Designing a nanobody against a cysteine-rich CPCC protein

Our target is a small cysteine-rich CPCC protein from Gammaproteobacteria, possibly one domain of a longer chain. The site combines strands, loops and helical segments, and it presents a mix of aromatic, aliphatic and charged side chains.

The target sequence is: MFLDMREESRTVECPCCGYICLKSGEYGEICQICYWEYDEEVEFRGTNPSVLNHGLTLIEARNNFDQFGACEERLVQYCLPPEARKEYKHVSET

Our starting binder, a 122-residue nanobody, is: QVQLVESGGGLVQAGGSLRLSCAASGSISNVYRIGWYRQAPGKQRELVAVITRFGLALYADSVEGRSTISSDNAKNTVYLQLSSLKPEDTAVYYCNAVIPDEDEPGGYDTYWGQGTQVTVSS

Structure prediction before any mutation:
Amino acid sequence: MFLDMREESRTVECPCCGYICLKSGEYGEICQICYWEYDEEVEFRGTNPSVLNHGLTLIEARNNFDQFGACEERLVQYCLPPEARKEYKHVSET
Amino acid sequence: QVQLVESGGGLVQAGGSLRLSCAASGSISNVYRIGWYRQAPGKQRELVAVITRFGLALYADSVEGRSTISSDNAKNTVYLQLSSLKPEDTAVYYCNAVIPDEDEPGGYDTYWGQGTQVTVSS
């Protein structure tokens, strides 16, 4: 079994952007692609506003990502640009 | 690069109050967020309260209504006031800051303090 050294620790899907880009998916982790922050309550309940994500629901954050390339428009400046995202797998890619 | 030092922990009776301080070695004006997490024995580390760069104070449900987070930017210090303390609040409290990397899109650095023990006796 061979590990890709560029992706060795990144095995967890970000629920907002769908890229497999998280190291652990635990408290304090922020997705580098869309800047969604791990929130256990949202992961469990789905549609509740996320305290850690400024009151956004996951549905809102996904729509923002589709529209702006970030979970929230004002965060675009922190996110990986689209051309750099090809280094990561997306859950839509089987 | 940034050091965070917590203080103000200790032993307190249930119903009491404590004020925790987190002193940063540099400016906190560029943080994405700064605040407090805690970890009780045998449990995962959990959010307590953070201040975001958008000027919002965010609180976990477990402490909302009995905690206040604030900052003194001139001193690069963040405070957490806890009141109506319960034995369930017993934990090591960690200061945490996230700072975006200005040179690498998507990059950020996370900083943790060494923690301060809070013990609430029944």

Every structure and binding outcome here is computed, and none has been tested by experiment. Numbering runs sequentially along each chain, without an antibody scheme. Each round makes substitutions in the best binder so far, the incumbent, and is judged against it.

We begin with binder Arg33 in CDR1, which forms a salt bridge with target Glu37, and Gly106 in CDR3, whose backbone hydrogen-bonds to target Gln32 and the backbone of target Tyr78. How does binding shift, if at all, with p.Arg33Lys and p.Gly106Asn? The prediction shifts sharply downward, and no reliable complex emerges. Lysine may lack arginine's reach, or asparagine may crowd a close backbone approach; we cannot separate the two.

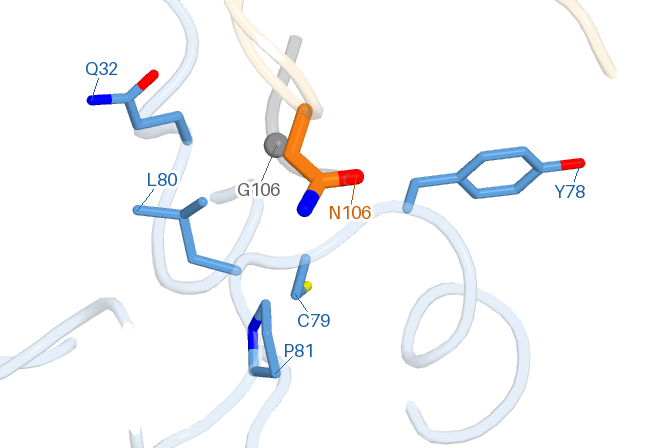
Binder p.Gly106Asn near target Gln32 and Tyr78, with the old side chain gray, the new one orange and target residues blue. In every panel, a dashed line is a polar contact in that particular model; the discussion ignores those that don't recur across predictions.

Binder Thr52, in CDR2, only grazes target His54. How does p.Thr52Asp change binding? It erodes predicted binding. The aspartate does hydrogen-bond to target His54 and pair with target Arg74, and small gains appear elsewhere. But the binder's framework Tyr37 and Arg45 lose their packing on target Tyr27, and its Phe54 leaves target Leu75. The new polar contacts seem to cost more than they return.

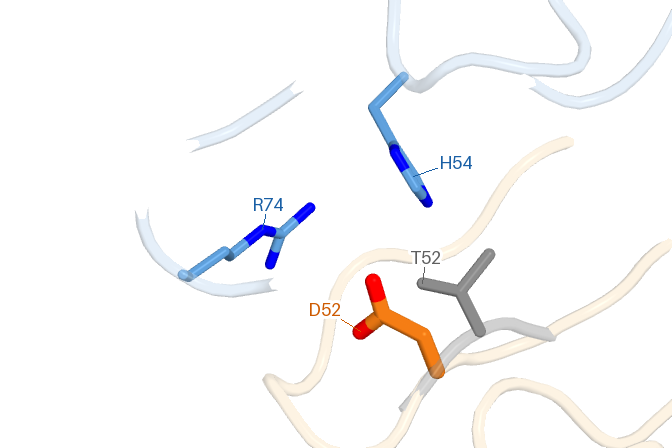
Binder p.Thr52Asp with target His54 and Arg74.

Binder Arg53, in CDR2, packs against and hydrogen-bonds to target Tyr78, while Pro105 in CDR3 brushes target residues 78 to 81. Do p.Arg53Glu and p.Pro105Trp undermine what the incumbent does well? No, the variant is predicted to keep pace, though it does not take over. Glu53 keeps the packing without the hydrogen bond, Trp105 rests on target Pro81, and some packing on target Tyr27 and Leu75 goes. Gains and losses may cancel.

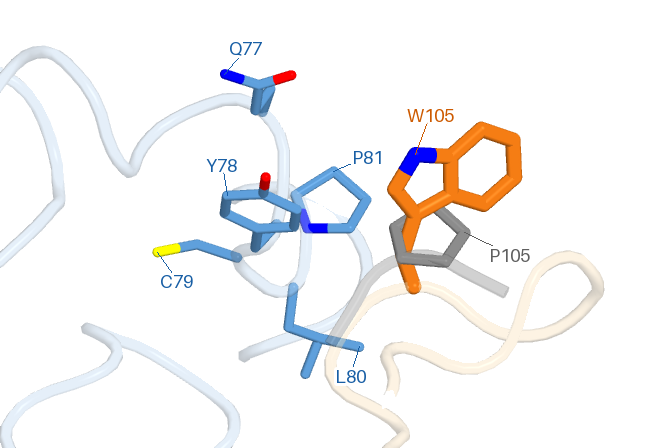
Binder p.Pro105Trp beside target Tyr78, Leu80 and Pro81.

Binder Leu56, also in CDR2, has no stable partner on the target. Does p.Leu56Glu make the nanobody bind better? Yes, predicted binding goes up, and this becomes the incumbent. Glu56 forms a salt bridge with target Arg74, although binder Arg45 slips off target Tyr27 and binder Tyr108 off target Tyr35. Compare Asp52, which reaches the same arginine: position 56 probably suits an acid better because binder Phe54 can stay on target Leu75.

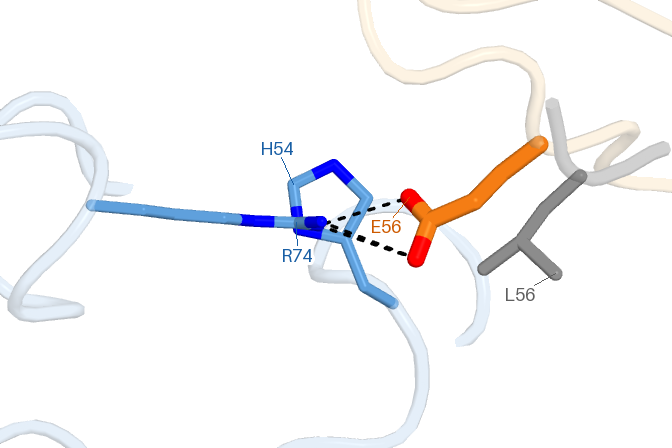
Binder p.Leu56Glu with target His54 and Arg74.

Binder Tyr32, in CDR1, now lies against target Ile30, Tyr35, Leu75 and Tyr78. Thr52 still skims target His54, Arg53 holds target Tyr78, and Gly106 keeps its backbone bonds. What should we expect from p.Tyr32Thr, p.Thr52Gln, p.Arg53Leu and p.Gly106Leu together? Binding is expected to diminish greatly, with no dependable binding mode. Losing the ring and enlarging the glycine are both plausible causes, but neither is isolated.

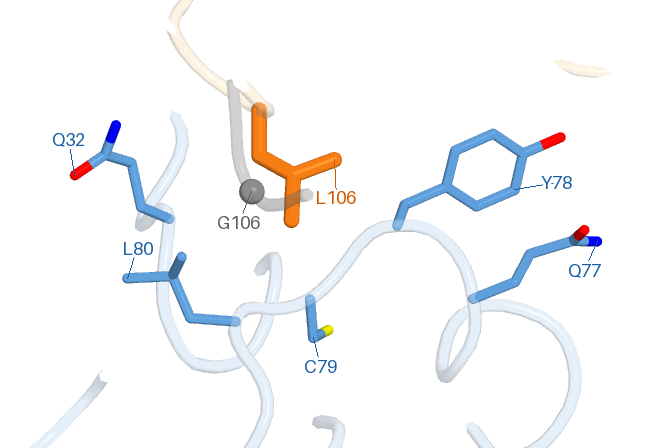
Binder p.Gly106Leu near target Gln32, Tyr78 and Leu80.

Binder Asp109, in CDR3, makes no lasting contact with the target. Which way does binding move with p.Asp109Asn? In the prediction it hardly moves, and the incumbent stays. The asparagine finds no partner either, so charge here appears to matter little.

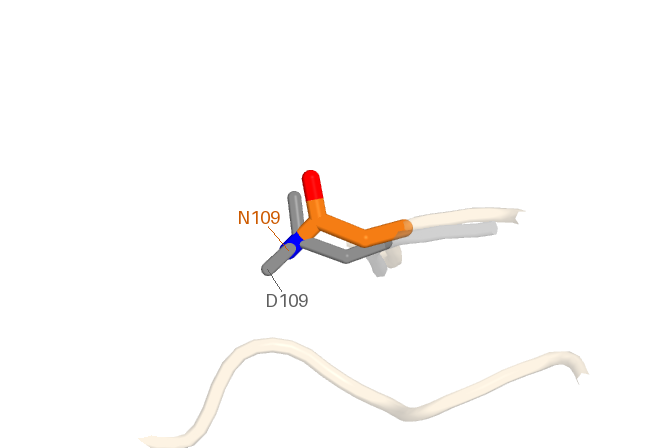
Binder p.Asp109Asn, with no target residue close enough to draw.

Its neighbor, binder Tyr108, packs on target Ile30 and hydrogen-bonds to that residue's backbone. What does p.Tyr108Ser do to binding? It erodes predicted binding severely, leaving no trustworthy pose. This substitution stands alone, so the loss belongs to it. Serine keeps a hydroxyl, but presumably can neither reach the same backbone nor cover the isoleucine.

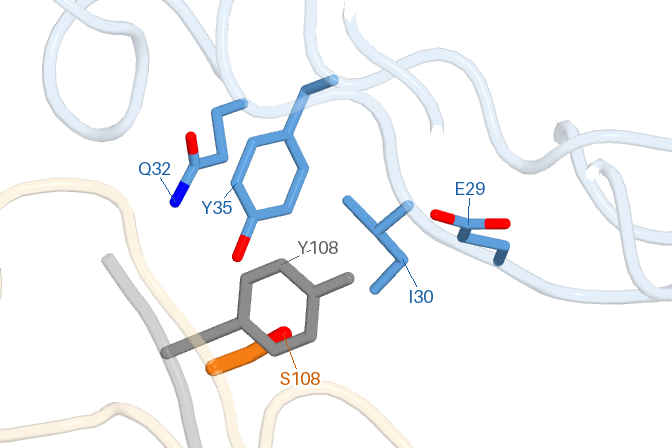
Binder p.Tyr108Ser near target Ile30, Gln32 and Tyr35.

In the incumbent, binder Arg33 pairs with target Glu37 and bonds to the backbone of target Gly28. Phe54 in CDR2 packs on target Arg74 and Leu75, Glu56 pairs with that arginine, and Pro100 in CDR3 rests on target Tyr78. Do p.Arg33Ile, p.Phe54Arg, p.Glu56Ala and p.Pro100Leu undermine this arrangement? Yes, predicted binding falls steeply, and no convincing complex forms. The partners of target Glu37 and Arg74 are gone, and a positive charge is introduced near the latter. Any of these could be responsible.

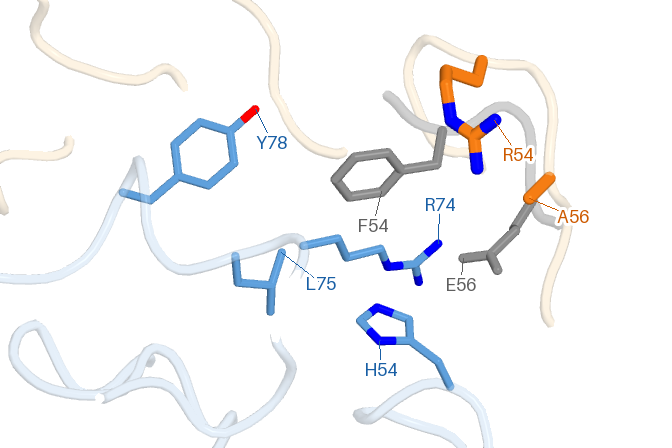
Binder p.Phe54Arg and p.Glu56Ala, laid onto the incumbent's pose near target Arg74 and Leu75.

Consider again binder Thr52, at the edge of target His54, and Glu56, paired with target Arg74. Do p.Thr52Glu and p.Glu56Gln, which relocate the acid, improve binding? No, the variant is predicted to bind far worse. Glu52 packs against and hydrogen-bonds to target His54, but Gln56 merely grazes it, and the salt bridge is gone. The pose shifts, with binder Tyr108 regaining target Tyr35 and binder Arg53 losing its packing on target Tyr78. Placement of the charge seems to matter, though the two substitutions remain entangled.

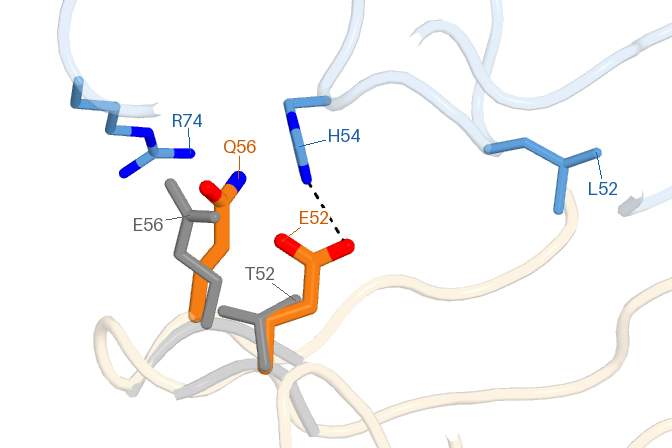
Binder p.Thr52Glu and p.Glu56Gln with target Leu52, His54 and Arg74.

Binder Tyr32 and Pro100 both touch target Tyr78, and Tyr32 also meets target Ile30, Tyr35 and Leu75. What is the expected effect of p.Tyr32Arg with p.Pro100Ala? A large drop in binding is expected, and the modelled placement is unreliable. Arginine would bring charge into a largely hydrophobic patch while alanine offers less surface, and either could hurt.

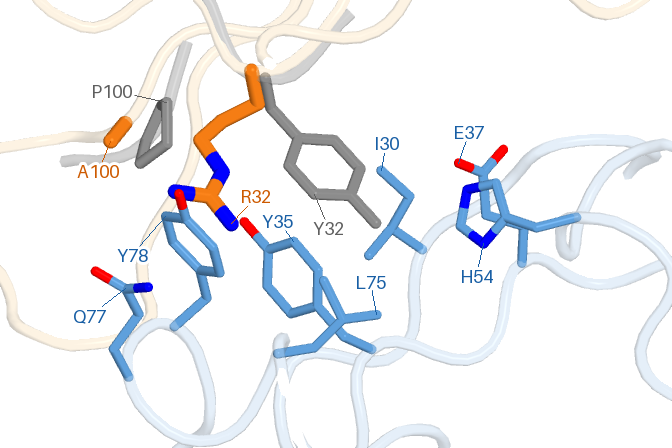
Binder p.Tyr32Arg and p.Pro100Ala, laid onto the incumbent's pose near target Ile30, Tyr35, Leu75 and Tyr78.

Now take binder Arg33 by itself, with its hold on target Glu37 and the backbone of target Gly28. How does binding shift with p.Arg33Leu? The prediction shifts far downward, with no credible pose. Leucine can supply neither the salt bridge nor the hydrogen bond. Since the earlier lysine and isoleucine variants also fare badly, albeit with other substitutions, the guanidinium group itself may be what this spot needs.

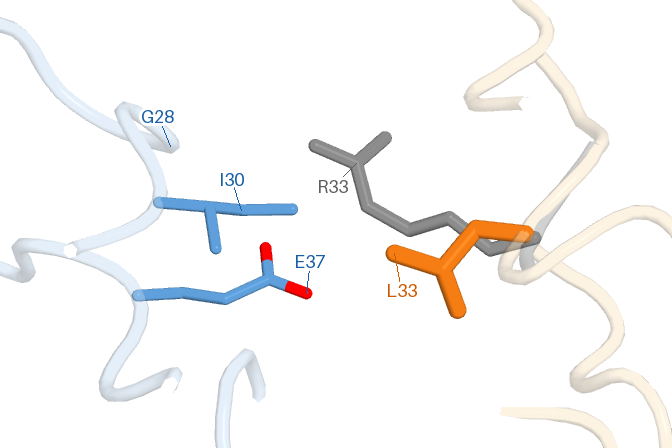
Binder p.Arg33Leu, laid onto the incumbent's pose near target Gly28, Ile30 and Glu37.

Binder Tyr59, in CDR2, has only glancing contact with target Val51. How does p.Tyr59Val change binding? It leaves predicted binding much as it is, and we keep the incumbent. Valine is just as peripheral, which suggests the ring does little here. Binder Tyr37 picks up contacts with target Glu37 and Leu52, without evident benefit.

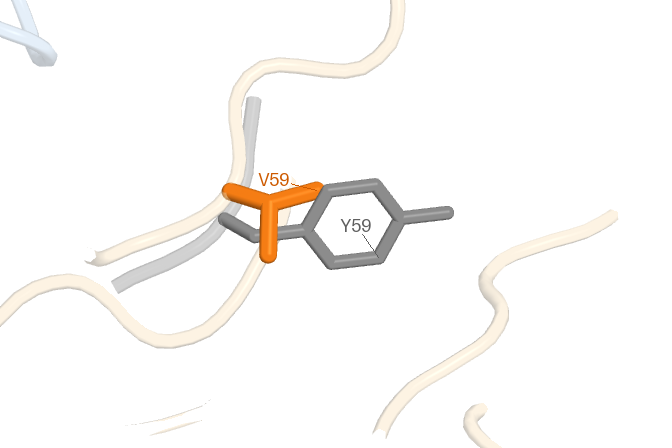
Binder p.Tyr59Val, with no target residue near enough to show.

Binder Phe54 covers target Arg74 and Leu75, Tyr59 skims target Val51, Glu104 in CDR3 has no steady partner, and Gly106 bonds to target Gln32 and Tyr78. Do p.Phe54Pro, p.Tyr59Asp, p.Glu104Thr and p.Gly106Ile undermine the incumbent's strengths? Yes, predicted binding drops heavily, and no pose can be trusted. We might suspect positions 54 and 106, which hold the established contacts, but cannot assign blame.

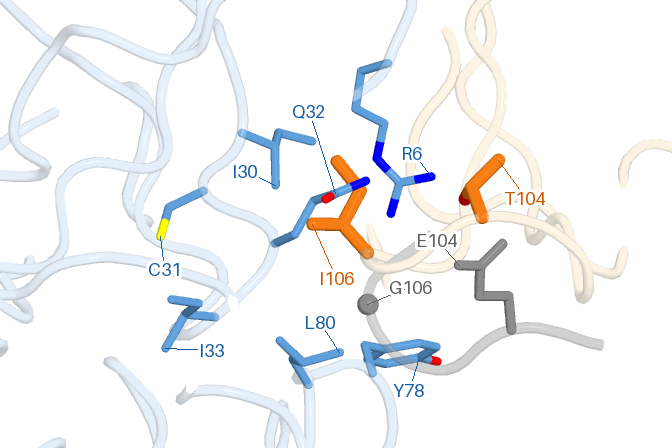
Binder p.Gly106Ile and p.Glu104Thr, laid onto the incumbent's pose near target Arg6, Gln32 and Tyr78.

Binder Leu58, in CDR2, packs on target His54, and Pro105 now packs on target Pro81. Do p.Leu58Tyr and p.Pro105Leu make a better binder? Yes, computed binding goes up, and both are carried forward. Each new residue keeps its predecessor's partner, so the contacts do not explain the gain. A ring may fit the histidine better, or the loop may relax without proline.

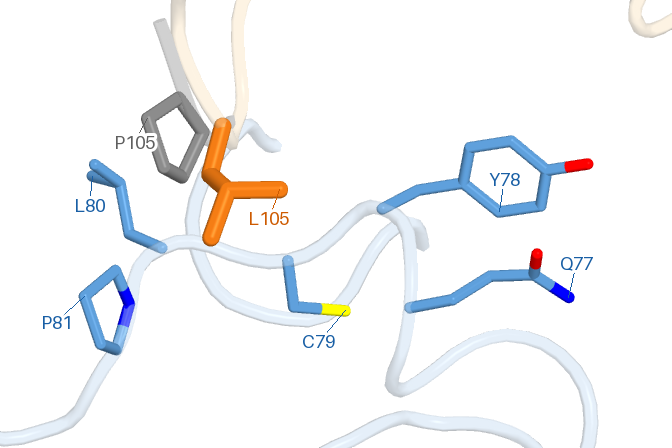
Binder p.Pro105Leu beside target Tyr78, Leu80 and Pro81.

Binder Arg53 and Pro100 both lean on target Tyr78, the arginine adding a hydrogen bond. In CDR3, Gly107 lightly touches target Gln32 and Tyr35, and Asp109 remains free. What do we expect from p.Arg53Ile, p.Pro100Leu, p.Gly107Trp and p.Asp109Asn? They are expected to enhance binding, and all four enter the incumbent.

Ile53 keeps the packing on target Tyr78, Leu100 spans target Tyr35 and Tyr78, Trp107 lies against target Arg6 and Gln32, and Asn109 stays idle. Binder Glu104 gains a salt bridge with target Arg6, and the backbones of binder Leu47 and Gly106 gain hydrogen bonds to target Tyr27 and Tyr35 respectively, while binder Leu105 leaves target Pro81. Broader packing probably helps, but the credit is shared. Notice that Leu100 also belonged to an earlier losing combination, which therefore told us little about it.

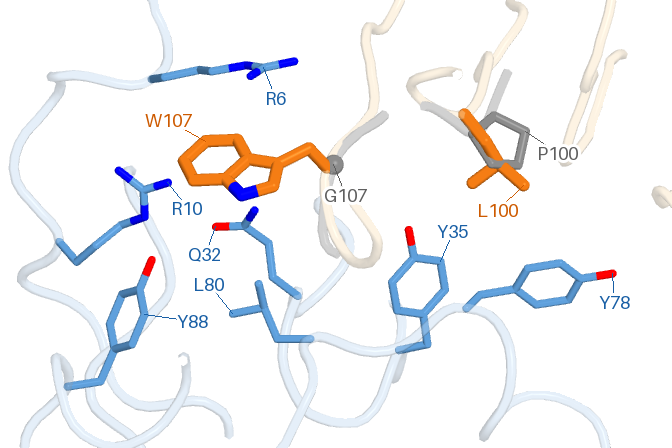
Binder p.Gly107Trp and p.Pro100Leu with target Arg6, Gln32, Tyr35 and Tyr78.

With binder Ile53 on target Tyr78 and Glu104 paired with target Arg6, how does binding shift under p.Ile53Val and p.Glu104Val? It shows no real shift in the prediction, so the incumbent stands. Val53 still packs on the tyrosine, while Val104 loses touch with the target. That salt bridge looks dispensable, perhaps because the incumbent's Asp101 also pairs with target Arg6.

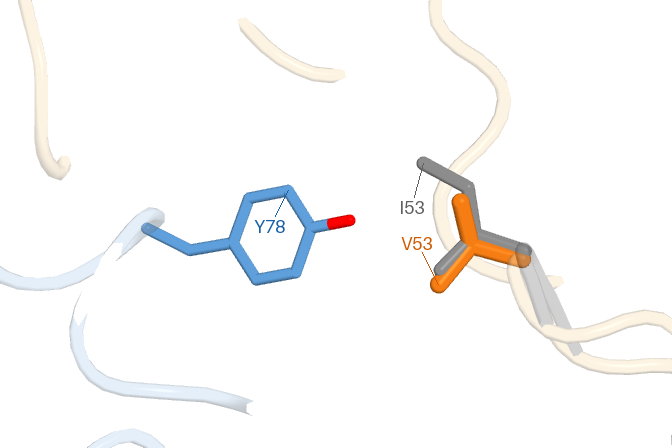
Binder p.Ile53Val with target Tyr78.

Binder Tyr32 fills its hydrophobic patch, Arg33 holds target Gly28 and Glu37, Phe54 covers target Arg74 and Leu75, and Tyr58 meets target His54. How do p.Tyr32Ser, p.Arg33Lys, p.Phe54Ile and p.Tyr58Asn change binding? They erode predicted binding drastically, and no reliable complex remains. Three aromatic rings disappear along with the arginine, so the damage may well be cumulative.

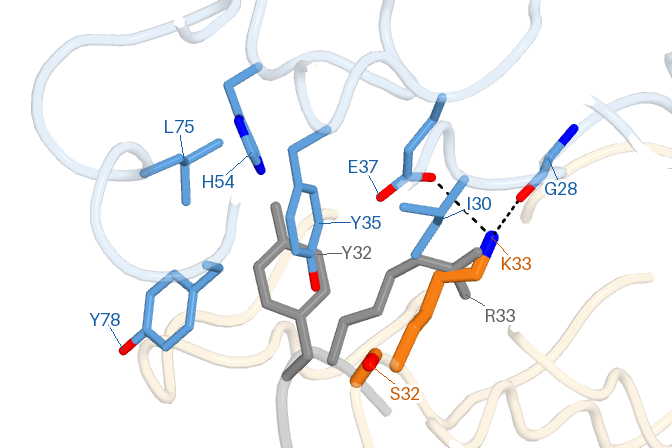
Binder p.Tyr32Ser and p.Arg33Lys near target Ile30, Tyr35, Glu37 and Tyr78.

Binder Tyr32 touches target Ile30, Tyr35, Leu75 and Tyr78. Does p.Tyr32Ile, on its own, undermine what the incumbent does well? Yes, and the predicted loss is large. Isoleucine retains the two target tyrosines but misses Ile30 and Leu75, and the backbone bonds from binder Leu47 to target Tyr27 and binder Gly106 to target Tyr35 vanish. Hydrophobicity alone appears insufficient; the ring's breadth probably ties this patch together.

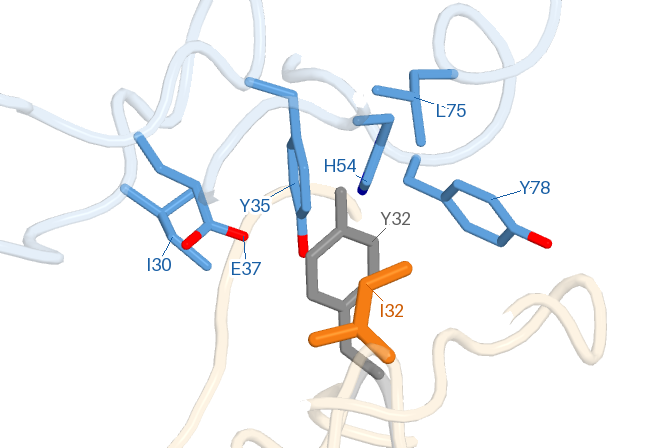
Binder p.Tyr32Ile with target Ile30, Tyr35, Leu75 and Tyr78.

Binder Trp107 packs on target Arg6 and Gln32. Does p.Trp107Tyr give tighter binding? No, predicted binding stays about the same, and tryptophan is retained. Tyrosine keeps target Arg6 and exchanges target Gln32 for Leu80, so either aromatic seems to serve.

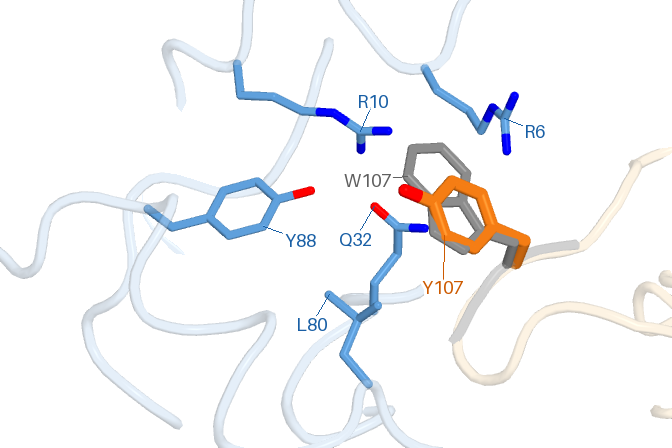
Binder p.Trp107Tyr with target Arg6, Gln32 and Leu80.

The best design overall carries p.Arg53Ile, p.Leu56Glu, p.Leu58Tyr, p.Pro100Leu, p.Pro105Leu, p.Gly107Trp and p.Asp109Asn. It is predicted to bind far better than the starting nanobody, with a confidently modelled interface.

Its sequence is: QVQLVESGGGLVQAGGSLRLSCAASGSISNVYRIGWYRQAPGKQRELVAVITIFGEAYYADSVEGRSTISSDNAKNTVYLQLSSLKPEDTAVYYCNAVILDEDELGWYNTYWGQGTQVTVSS

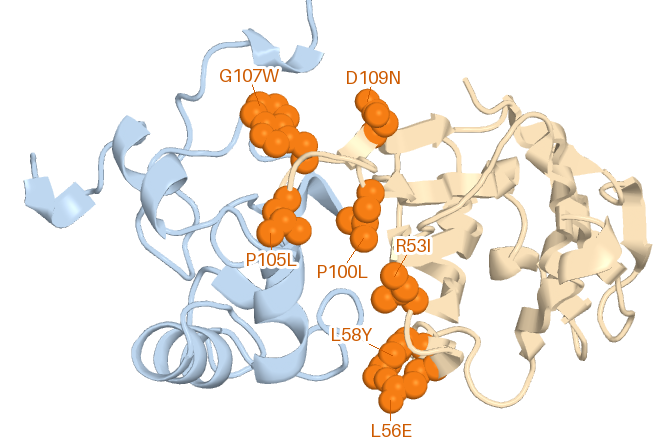
The whole final complex, with the target pale blue, the binder pale orange and side chains that differ from the start as orange spheres.

So what does this target want? Above all, the predictions favor binder Tyr32 across target Ile30, Tyr35, Leu75 and Tyr78, binder Arg33 against target Glu37 and Gly28, and binder Tyr108 on target Ile30. A lone substitution at each of these positions causes a large predicted loss. They also favor an acid at binder position 56, facing target Arg74.

With less certainty, they favor aliphatic side chains at binder positions 53 and 100 against target Tyr78, and aromatics at 58 against target His54 and at 107 against target Arg6. Binder Phe54 and Gly106 are worth keeping, since every variant that replaces either fares badly, though neither is changed alone. Binder positions 59, 104 and 109 look tolerant. The predictions argue against shrinking the central aromatics, replacing Arg33, or putting an acid at binder position 52, where new polar contacts come with lost packing elsewhere.